Mutating a nanobody against steroid Delta-isomerase

Target, steroid Delta-isomerase from Comamonas testosteroni: MNTPEHMTAVVQRYVAALNAGDLDGIVALFADDATVEDPVGSEPRSGTAAIREFYANSLKLPLAVELTQEVRAVANEAAFAFTVSFEYQGRKTVVAPIDHFRFNGAGKVVSMRALFGEKNIHAGA

Starting nanobody: QLQLVESGGGLVQAGGSMRLSCAASRNILFYTVGWHRQAPGKQRELVAKIRLLDTDYADSVKGRFTISRDNTKNTVYLQMNSLKVEDTAVYYCAALDVTGRKLYWGQGTQVTVSS

Predicted complex (target, then binder):
Amino acid sequence: MNTPEHMTAVVQRYVAALNAGDLDGIVALFADDATVEDPVGSEPRSGTAAIREFYANSLKLPLAVELTQEVRAVANEAAFAFTVSFEYQGRKTVVAPIDHFRFNGAGKVVSMRALFGEKNIHAGA
Amino acid sequence: QLQLVESGGGLVQAGGSMRLSCAASRNILFYTVGWHRQAPGKQRELVAKIRLLDTDYADSVKGRFTISRDNTKNTVYLQMNSLKVEDTAVYYCAALDVTGRKLYWGQGTQVTVSS
């Protein structure tokens, strides 16, 4: 059984690994057969190799990632609101998704879905 | 609501270079933006696409064409080098929104490669 404490700790490690650019730390949180759907509505990435490639691409720019509310963790699932900030070609961007994790019996993330759309992307001048 | 305006097409000799521009009316960094082309009598085909920093190319143009962007101008470019007569087509800019539900097209720009 996944405790709320375990699931919250996994979310915190995910955020810390993104901030640190720690690709191995991110991938280690996922089950070998996990899927990543980012954003929801896009083609899911399945398996360790696809997930590693996805996050390697995400980490091409330094990210500042911050939880904006307490993590919701219950049963085998967690949901969390957060911001991702980065600068690209002189323009700052903030994305404010809500992510959802489902955990397997070994305490690994088996499904990640990132909920965001245009209203959740804030690009500066 | 999103408007896409292509420019940069025209006549060029084989072996030459040309750069196409697709200017968007607002930020499209998280859109999948692609260049498609349609030669006379052929189906429209994807040439290159970009989303964030990720790029992908049709095999027929790899090593010759480069898709890039200037995020401060909401503009996506297609740099076409080592042009061949077979590259002659109308080139269209297309943008698929972040959710994958809305597809926007520009009006197209003619590229003619003469031998």
């Amino acid at each position: 059984m996944n405790t709320p404490e375990h699931m919250t700790a996994v979310v915190q490690r995910y955020v810390a690994a993104l901030n640190a650019g720690d690709l191995d730390g991110i991938v280690a949180l996922f089950a070998d057969d996990a899927t990543v759907e980012d954003p929801v509505g896009s083609e899911p990435r399945s398996g360790t190799a696809a997930i590693r490639e996805f996050y390697a691409n995400s980490l091409k720019l330094p990210l500042a990632v911050e939880l904006t509310q307490e993590v919701r963790a219950v049963a085998n699932e967690a949901a969390f609101a957060f911001t991702v900030s980065f600068e690209y070609q002189g323009r700052k961007t903030v994305v404010a998704p809500i992510d959802h994790f489902r955990f397997n019996g070994a305490g690994k993330v088996v499904s990640m879905r990132a909920l965001f759309g245009e209203k959740n992307i804030h690009a500066g001048a | 609501q999103l408007q896409l305006v292509e420019s940069g097409g025209g006549l060029v000799q084989a072996g030459g270079s040309m750069r196409l521009s697709c200017a968007a009316s607002r930020n499209i960094l998280f859109y999948t933006v692609g260049w498609h082309r349609q030669a006379p009598g052929k189906q429209r085909e994807l040439v290159a696409k970009i989303r964030l920093l990720d790029t992908d190319y049709a095999d027929s143009v790899k090593g010759r064409f480069t898709i890039s962007r200037d995020n401060t101008k909401n503009t996506v470019y297609l740099q076409m080098n080592s042009l061949k007569v077979e590259d002659t087509a109308v080139y269209y800019c297309a943008a698929l929104d972040v959710t994958g539900r809305k597809l926007y097209w520009g009006q197209g720009t003619q590229v003619t490669v003469s031998s």

The target's site combines a hydrophobic surface (Leu61, Phe86, Tyr88, Val95, Ile121), polar residues (Asn57, Lys60, Glu118) and a loop around Pro39. The nanobody meets it with all three CDR loops and part of its framework. Numbering runs sequentially along each chain, without an antibody scheme, and residues belong to the nanobody unless assigned to the target. However plausible, the structures and binding effects here are computed, not measured.

Each variant is made from and compared with the current lead, initially the starting nanobody. Its mutations carry forward only if it takes the lead.

1. Q: What does R26H + V98N do? A: The prediction is essentially unchanged. In CDR1, His26 keeps a hydrogen bond to target Glu118 where arginine made a salt bridge. In CDR3, Asn98 leaves target Gly117 and Glu118 for target Pro39. New CDR3 contacts with target Gly41 may offset what is given up.

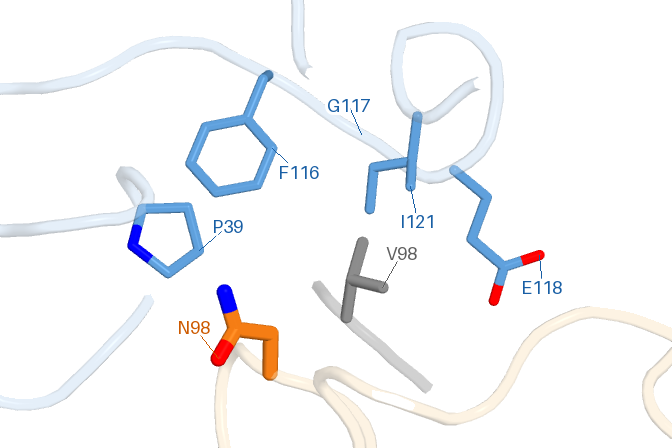
V98N beside target Pro39, Gly117 and Glu118, with the old side chain gray, the new one orange and target residues blue. The close-ups each come from a single predicted structure, whose polar contacts are dashed; the text follows the consensus of the predictions, so the two can differ.

2. Q: How does F30L + L53Y + D54H fare? A: It comes out behind in the prediction. Phe30 in CDR1 touches target Phe86, Val95 and Ile121, while Leu30 reaches only the last. In CDR2, Tyr53 adds a hydrogen bond to the backbone of target Asn57, but His54 loses its bond to that residue. Thinner hydrophobic packing may contribute, though no mutation is isolated.

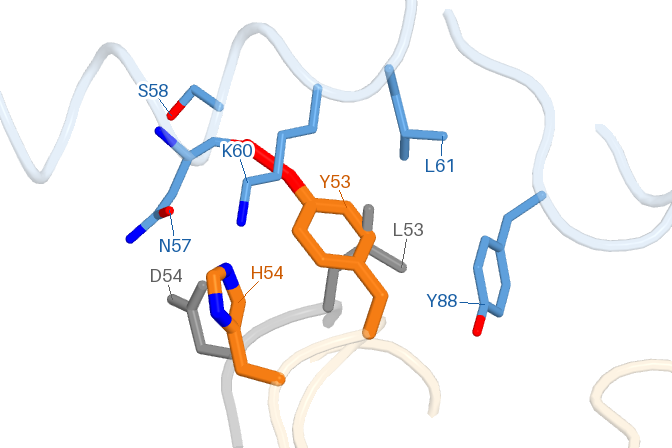
L53Y + D54H near target Asn57, Lys60, Leu61 and Tyr88.

3. Q: What follows from L53V + D54N + V98N? A: Predicted binding holds level. Val53 preserves leucine's contacts with target Lys60, Leu61 and Tyr88, suggesting that a smaller branched hydrocarbon can serve here. Asn54 hydrogen-bonds to target Lys60 instead of target Asn57, and Asn98 again shifts to target Pro39.

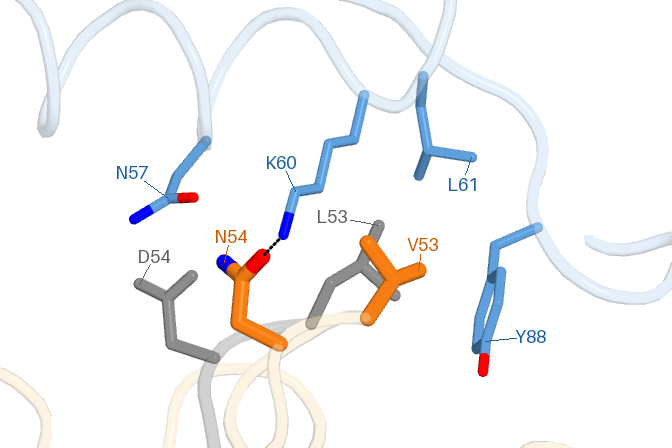
L53V + D54N with target Asn57, Lys60, Leu61 and Tyr88.

4. Q: What is the effect of F30T + Y31R? A: A large predicted loss, with no reliable placement of the nanobody. Small, polar threonine probably cannot cover the hydrophobic patch under Phe30. The tyrosine that bonded to target Glu118 is replaced too, so the blame cannot be divided.

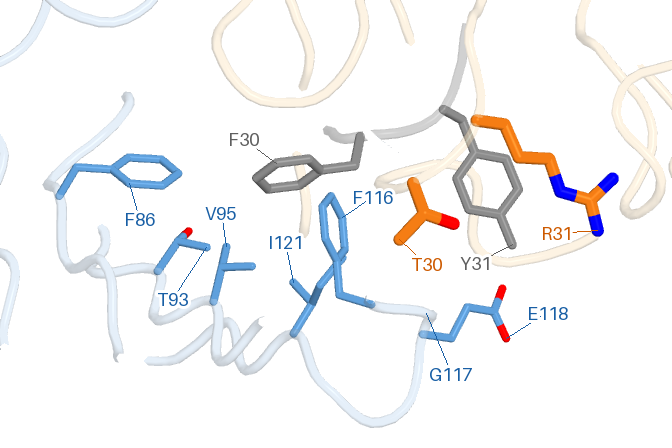
F30T + Y31R with target Phe86, Val95, Glu118 and Ile121.

5. Q: Where does N27V + L53V land? A: About even with the current lead in the prediction. Val27 rests against target Ala123, which asparagine only grazed, and Val53 again retains leucine's partners. Asp54 loses contact with target Asn57, so small changes may cancel.

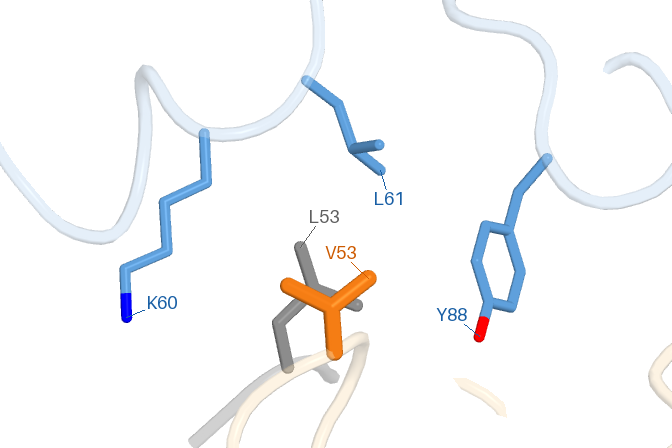
L53V beside target Lys60, Leu61 and Tyr88.

6. Q: What happens with L53D + D54S + V98I? A: It is predicted to destabilize the complex severely, leaving the new contacts uncertain. One plausible cause is Asp53, which puts a carboxylate, costly to strip of water, where leucine lay against target Leu61 and Tyr88.

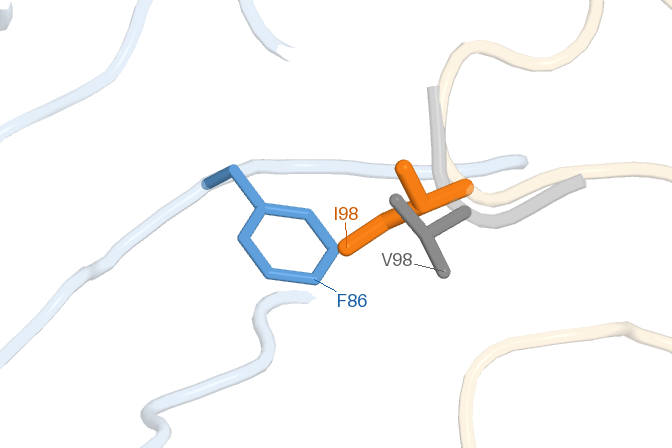
V98I near target Phe86, with the old binder overlaid on the new pose.

7. Q: How does L53A + T99S compare? A: It gives a predicted loss. Ala53 still touches target Tyr88 but no longer reaches target Lys60 or Leu61, and framework hydrogen bonds to target Arg91 disappear. Ser99, like threonine, only brushes the target loop around Gly41, so alanine's short reach seems the likelier cause.

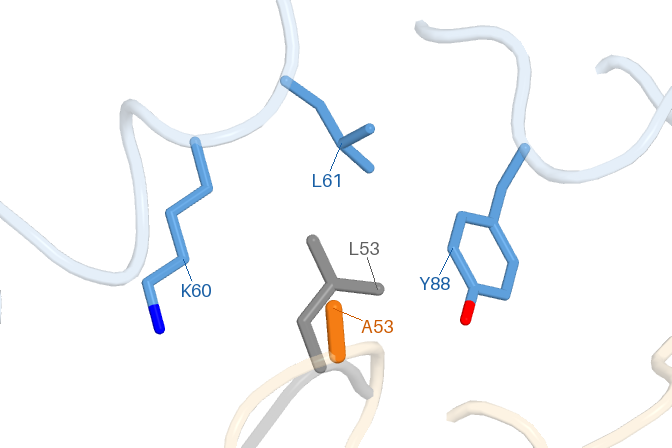
L53A with target Lys60, Leu61 and Tyr88.

8. Q: What comes of R26K + L53F + V98E? A: The variant falls behind in the prediction. Lys26 retains the salt bridge to target Glu118, Phe53 keeps leucine's partners, and Glu98 bonds to the backbone of target Glu118. However, Tyr31 loses hold of that residue, and Asp54 approaches the like-charged target Glu53. Acid near acid may outweigh the added bonds.

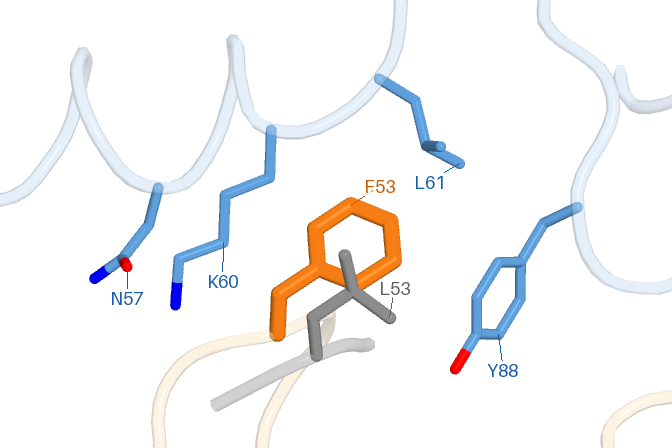
L53F among target Asn57, Lys60, Leu61 and Tyr88.

9. Q: What does N27E + F30T + L53F bring? A: A large predicted loss, without a dependable bound arrangement. It shares Thr30 with variant 4, which strengthens the inference that the patch around target Ile121 needs a larger nonpolar partner. Glu27 and Phe53 may also contribute.

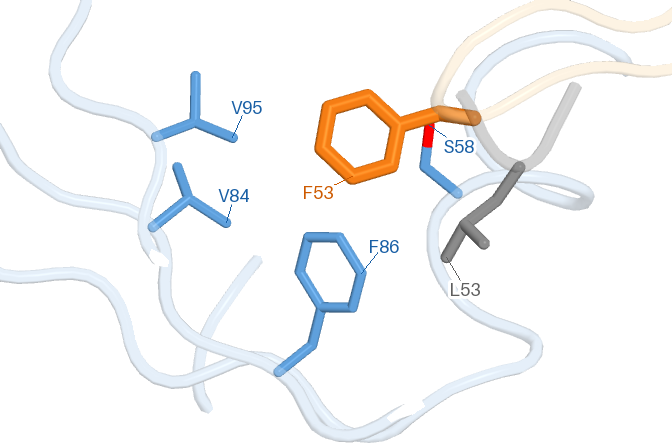
L53F near target Ser58, Val84, Phe86 and Val95, with the old binder overlaid on the new pose.

10. Q: How does L53N + D54N turn out? A: Far behind in the prediction, with no trustworthy contacts to inspect. Asn54 is tolerated in variant 3, so suspicion falls on Asn53. Although close to leucine in size, its polar amide probably suits target Leu61 and Tyr88 poorly.

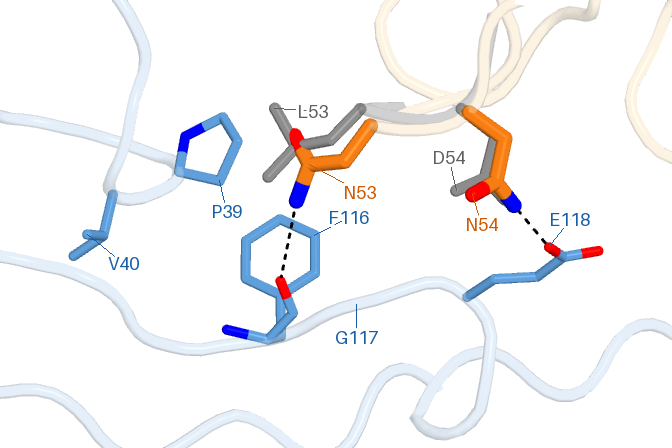
L53N + D54N near target Pro39, Val40 and Phe116, with the old binder overlaid on the new pose.

11. Q: What results from F30L + L53K + D54S? A: It is predicted to destabilize the complex greatly, and no clear binding mode emerges. Three side chains change, but alongside variants 6 and 10 the result suggests that position 53 tolerates neither a charge nor a small polar group.

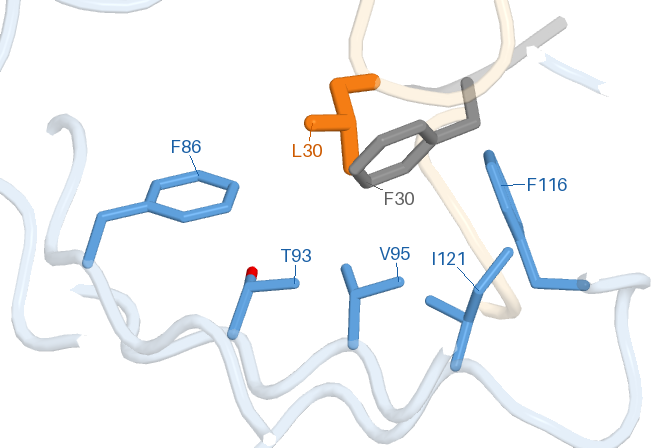
F30L with target Phe86, Val95, Phe116 and Ile121.

12. Q: What does T99S + R101K change? A: Very little in predicted binding. Position 99 skims target Gly41 before and after, and neither arginine nor lysine at 101 has a steady partner. These conservative mutations appear to lie at the rim of this interface.

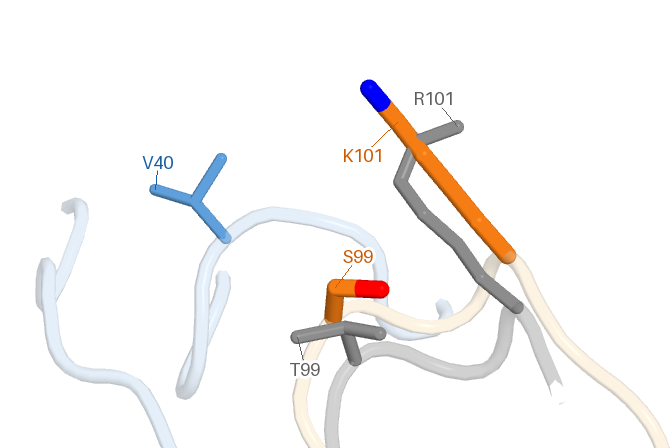
T99S + R101K with target Val40.

13. Q: How does Y31D + T99V + L103E fare? A: It comes out ahead in the prediction and becomes the current lead. Val99 settles against target Pro39, a nonpolar pairing that threonine lacked. Asp31 gives up tyrosine's contacts with target Glu118, and position 103 has no steady partner either way. Elsewhere, Asn27 meets target Ala123 and framework Asn71 bonds to the backbone of target Tyr88. These additions may explain the gain, but no single mutation can be credited.

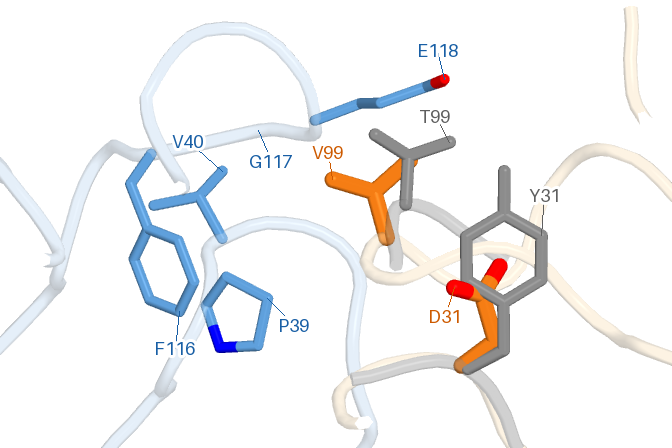
Y31D + T99V with target Pro39, Val40, Phe116 and Glu118.

14. Q: What follows from D54K + V99R + R101Y? A: A predicted loss. In the current lead, Asp54 hydrogen-bonds to target Asn57 and pairs with target Lys60; Lys54 trades both for a salt bridge to target Glu53. Arg99 and Tyr101 add contacts at target Val40 and Gly41, but the framework loses some with target Tyr88. The surrendered interactions may matter more.

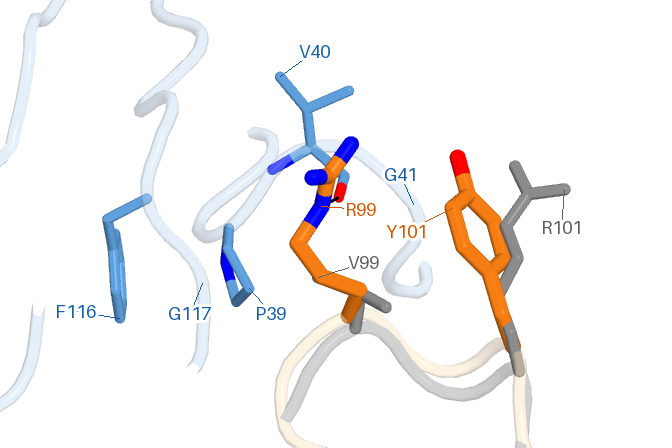
V99R + R101Y beside target Pro39, Val40, Gly41 and Gly117.

15. Q: What is the effect of F30L + D54I + V98I? A: A slight predicted gain, making this the current lead. Ile98 keeps the contacts valine now has with target Phe116, Gly117 and Ile121, and also reaches target Pro39. Ile54 replaces polar bonds with packing against target Asn57 and Lys60. Leu30 retains only target Ile121, but Leu52 picks up target Phe86. The extra nonpolar contact may compensate for the missing ring.

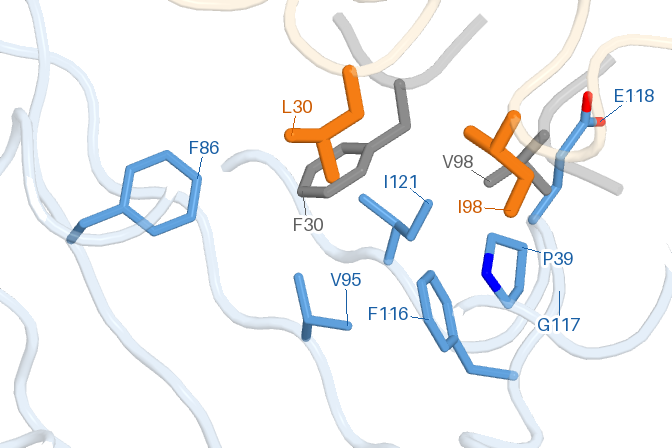
F30L + V98I among target Pro39, Phe86, Phe116 and Ile121.

16. Q: Where does I54N + V99T land? A: It is predicted to stabilize the complex slightly and becomes the current lead. Asn54 exchanges isoleucine's packing for a hydrogen bond to target Lys60, while Thr99 lies against target Gly41 just as valine did in the previous lead. An amide may suit this polar edge better, although the two mutations are not separated.

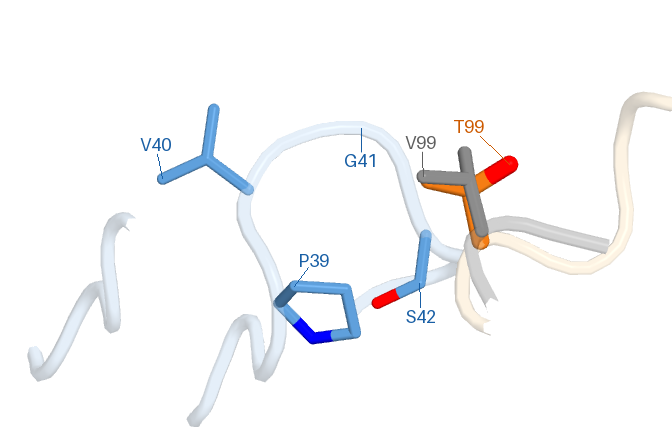
V99T beside target Pro39, Val40, Gly41 and Ser42.

17. Q: What happens with L29I + L30Y + T99F? A: It falls far behind in the prediction, and its placement is unresolved. Ile29 alters the branching against target Phe86 and Tyr88, Tyr30 brings a hydroxyl to the hydrophobic patch, and Phe99 adds bulk beside target Gly41. Any of these could disturb the fit.

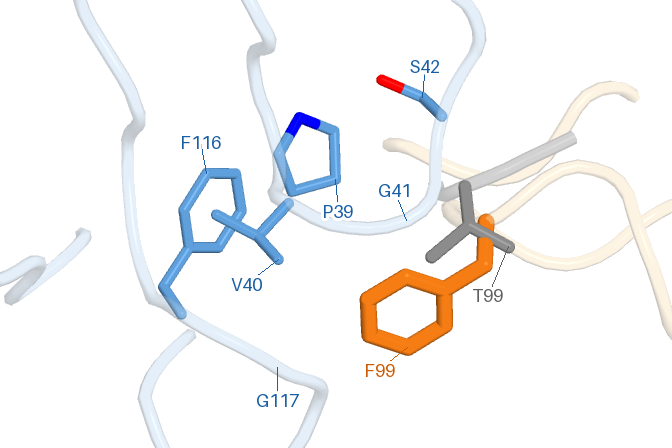
T99F with target Pro39, Val40, Gly41 and Phe116.

18. Q: How does T99S + R101K + K102Q compare? A: It shows a large predicted loss and no convincing bound structure. The first two mutations are neutral in variant 12, but Thr99 and Arg101 now both engage target Gly41, the arginine through a hydrogen bond to its backbone, so replacing them may cost more. Lys102 has no steady partner, so contacts cannot explain any part K102Q plays.

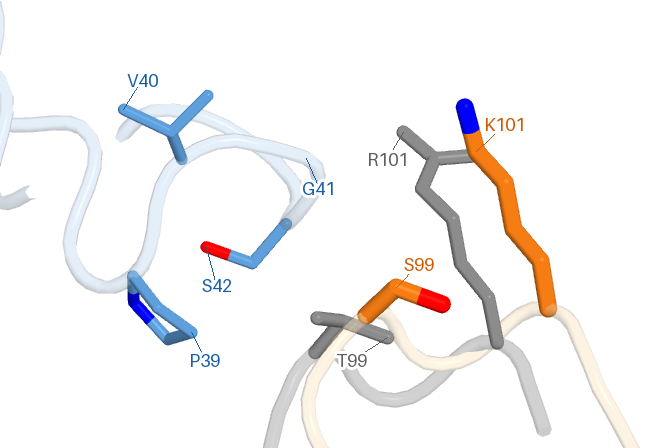
T99S + R101K near target Pro39, Val40, Gly41 and Ser42.

19. Q: What does L30Y + L53V + I98E do? A: It is predicted to destabilize the complex sharply, leaving the geometry uncertain. Val53 is tolerated in variants 3 and 5, which points toward the other mutations. Tyr30 recurs from variant 17, and Glu98 puts a charge where isoleucine lay among target Pro39, Phe116 and Ile121.

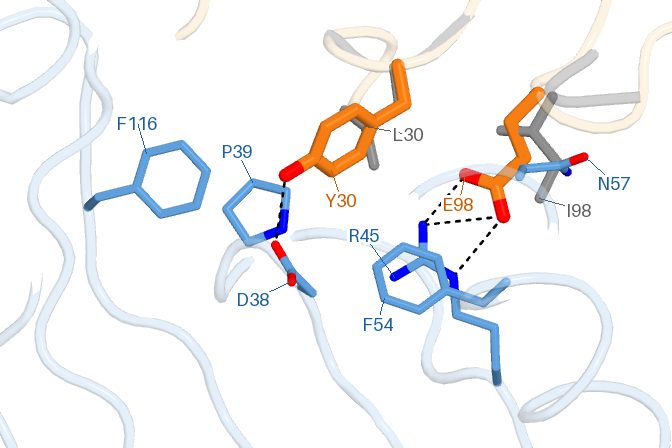
L30Y + I98E near target Asp38, Pro39, Arg45 and Phe54, with the old binder overlaid on the new pose.

The best design is variant 16, which comes out far ahead of the start in the prediction, with a moderately confident modelled interface. It carries F30L + Y31D + D54N + V98I + L103E, position 99 having returned to threonine.

Final sequence: QLQLVESGGGLVQAGGSMRLSCAASRNILLDTVGWHRQAPGKQRELVAKIRLLNTDYADSVKGRFTISRDNTKNTVYLQMNSLKVEDTAVYYCAALDITGRKEYWGQGTQVTVSS

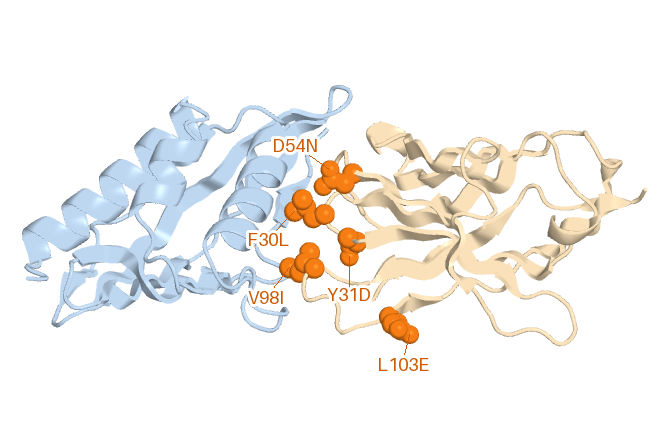
The final complex, with the target pale blue, the nanobody pale orange and side chains that differ from the start as orange spheres.

The predictions favor a nonpolar core: Leu29 against target Phe86 and Tyr88, leucine or phenylalanine at 30 against target Ile121, and Ile98 among target Pro39, Phe116 and Ile121. Position 53, facing target Lys60, Leu61 and Tyr88, appears to need a medium-sized aliphatic side chain, with leucine retained and valine tolerated in the starting background.

Around that core they favor polar links: Arg26 to target Glu118, Asn54 to target Lys60, and Arg101, alongside a compact Thr99, to target Gly41. Framework Arg69, Asn71 and Asn74 hydrogen-bond along the target stretch from Tyr88 to Arg91, though no mutation tests them.

The predictions argue against threonine or tyrosine at 30, glutamate at 98, and alanine, aromatic, polar or charged residues at 53, each inferred from combined mutations. They also suggest rechecking even conservative swaps at 99 and 101 once those residues engage the target.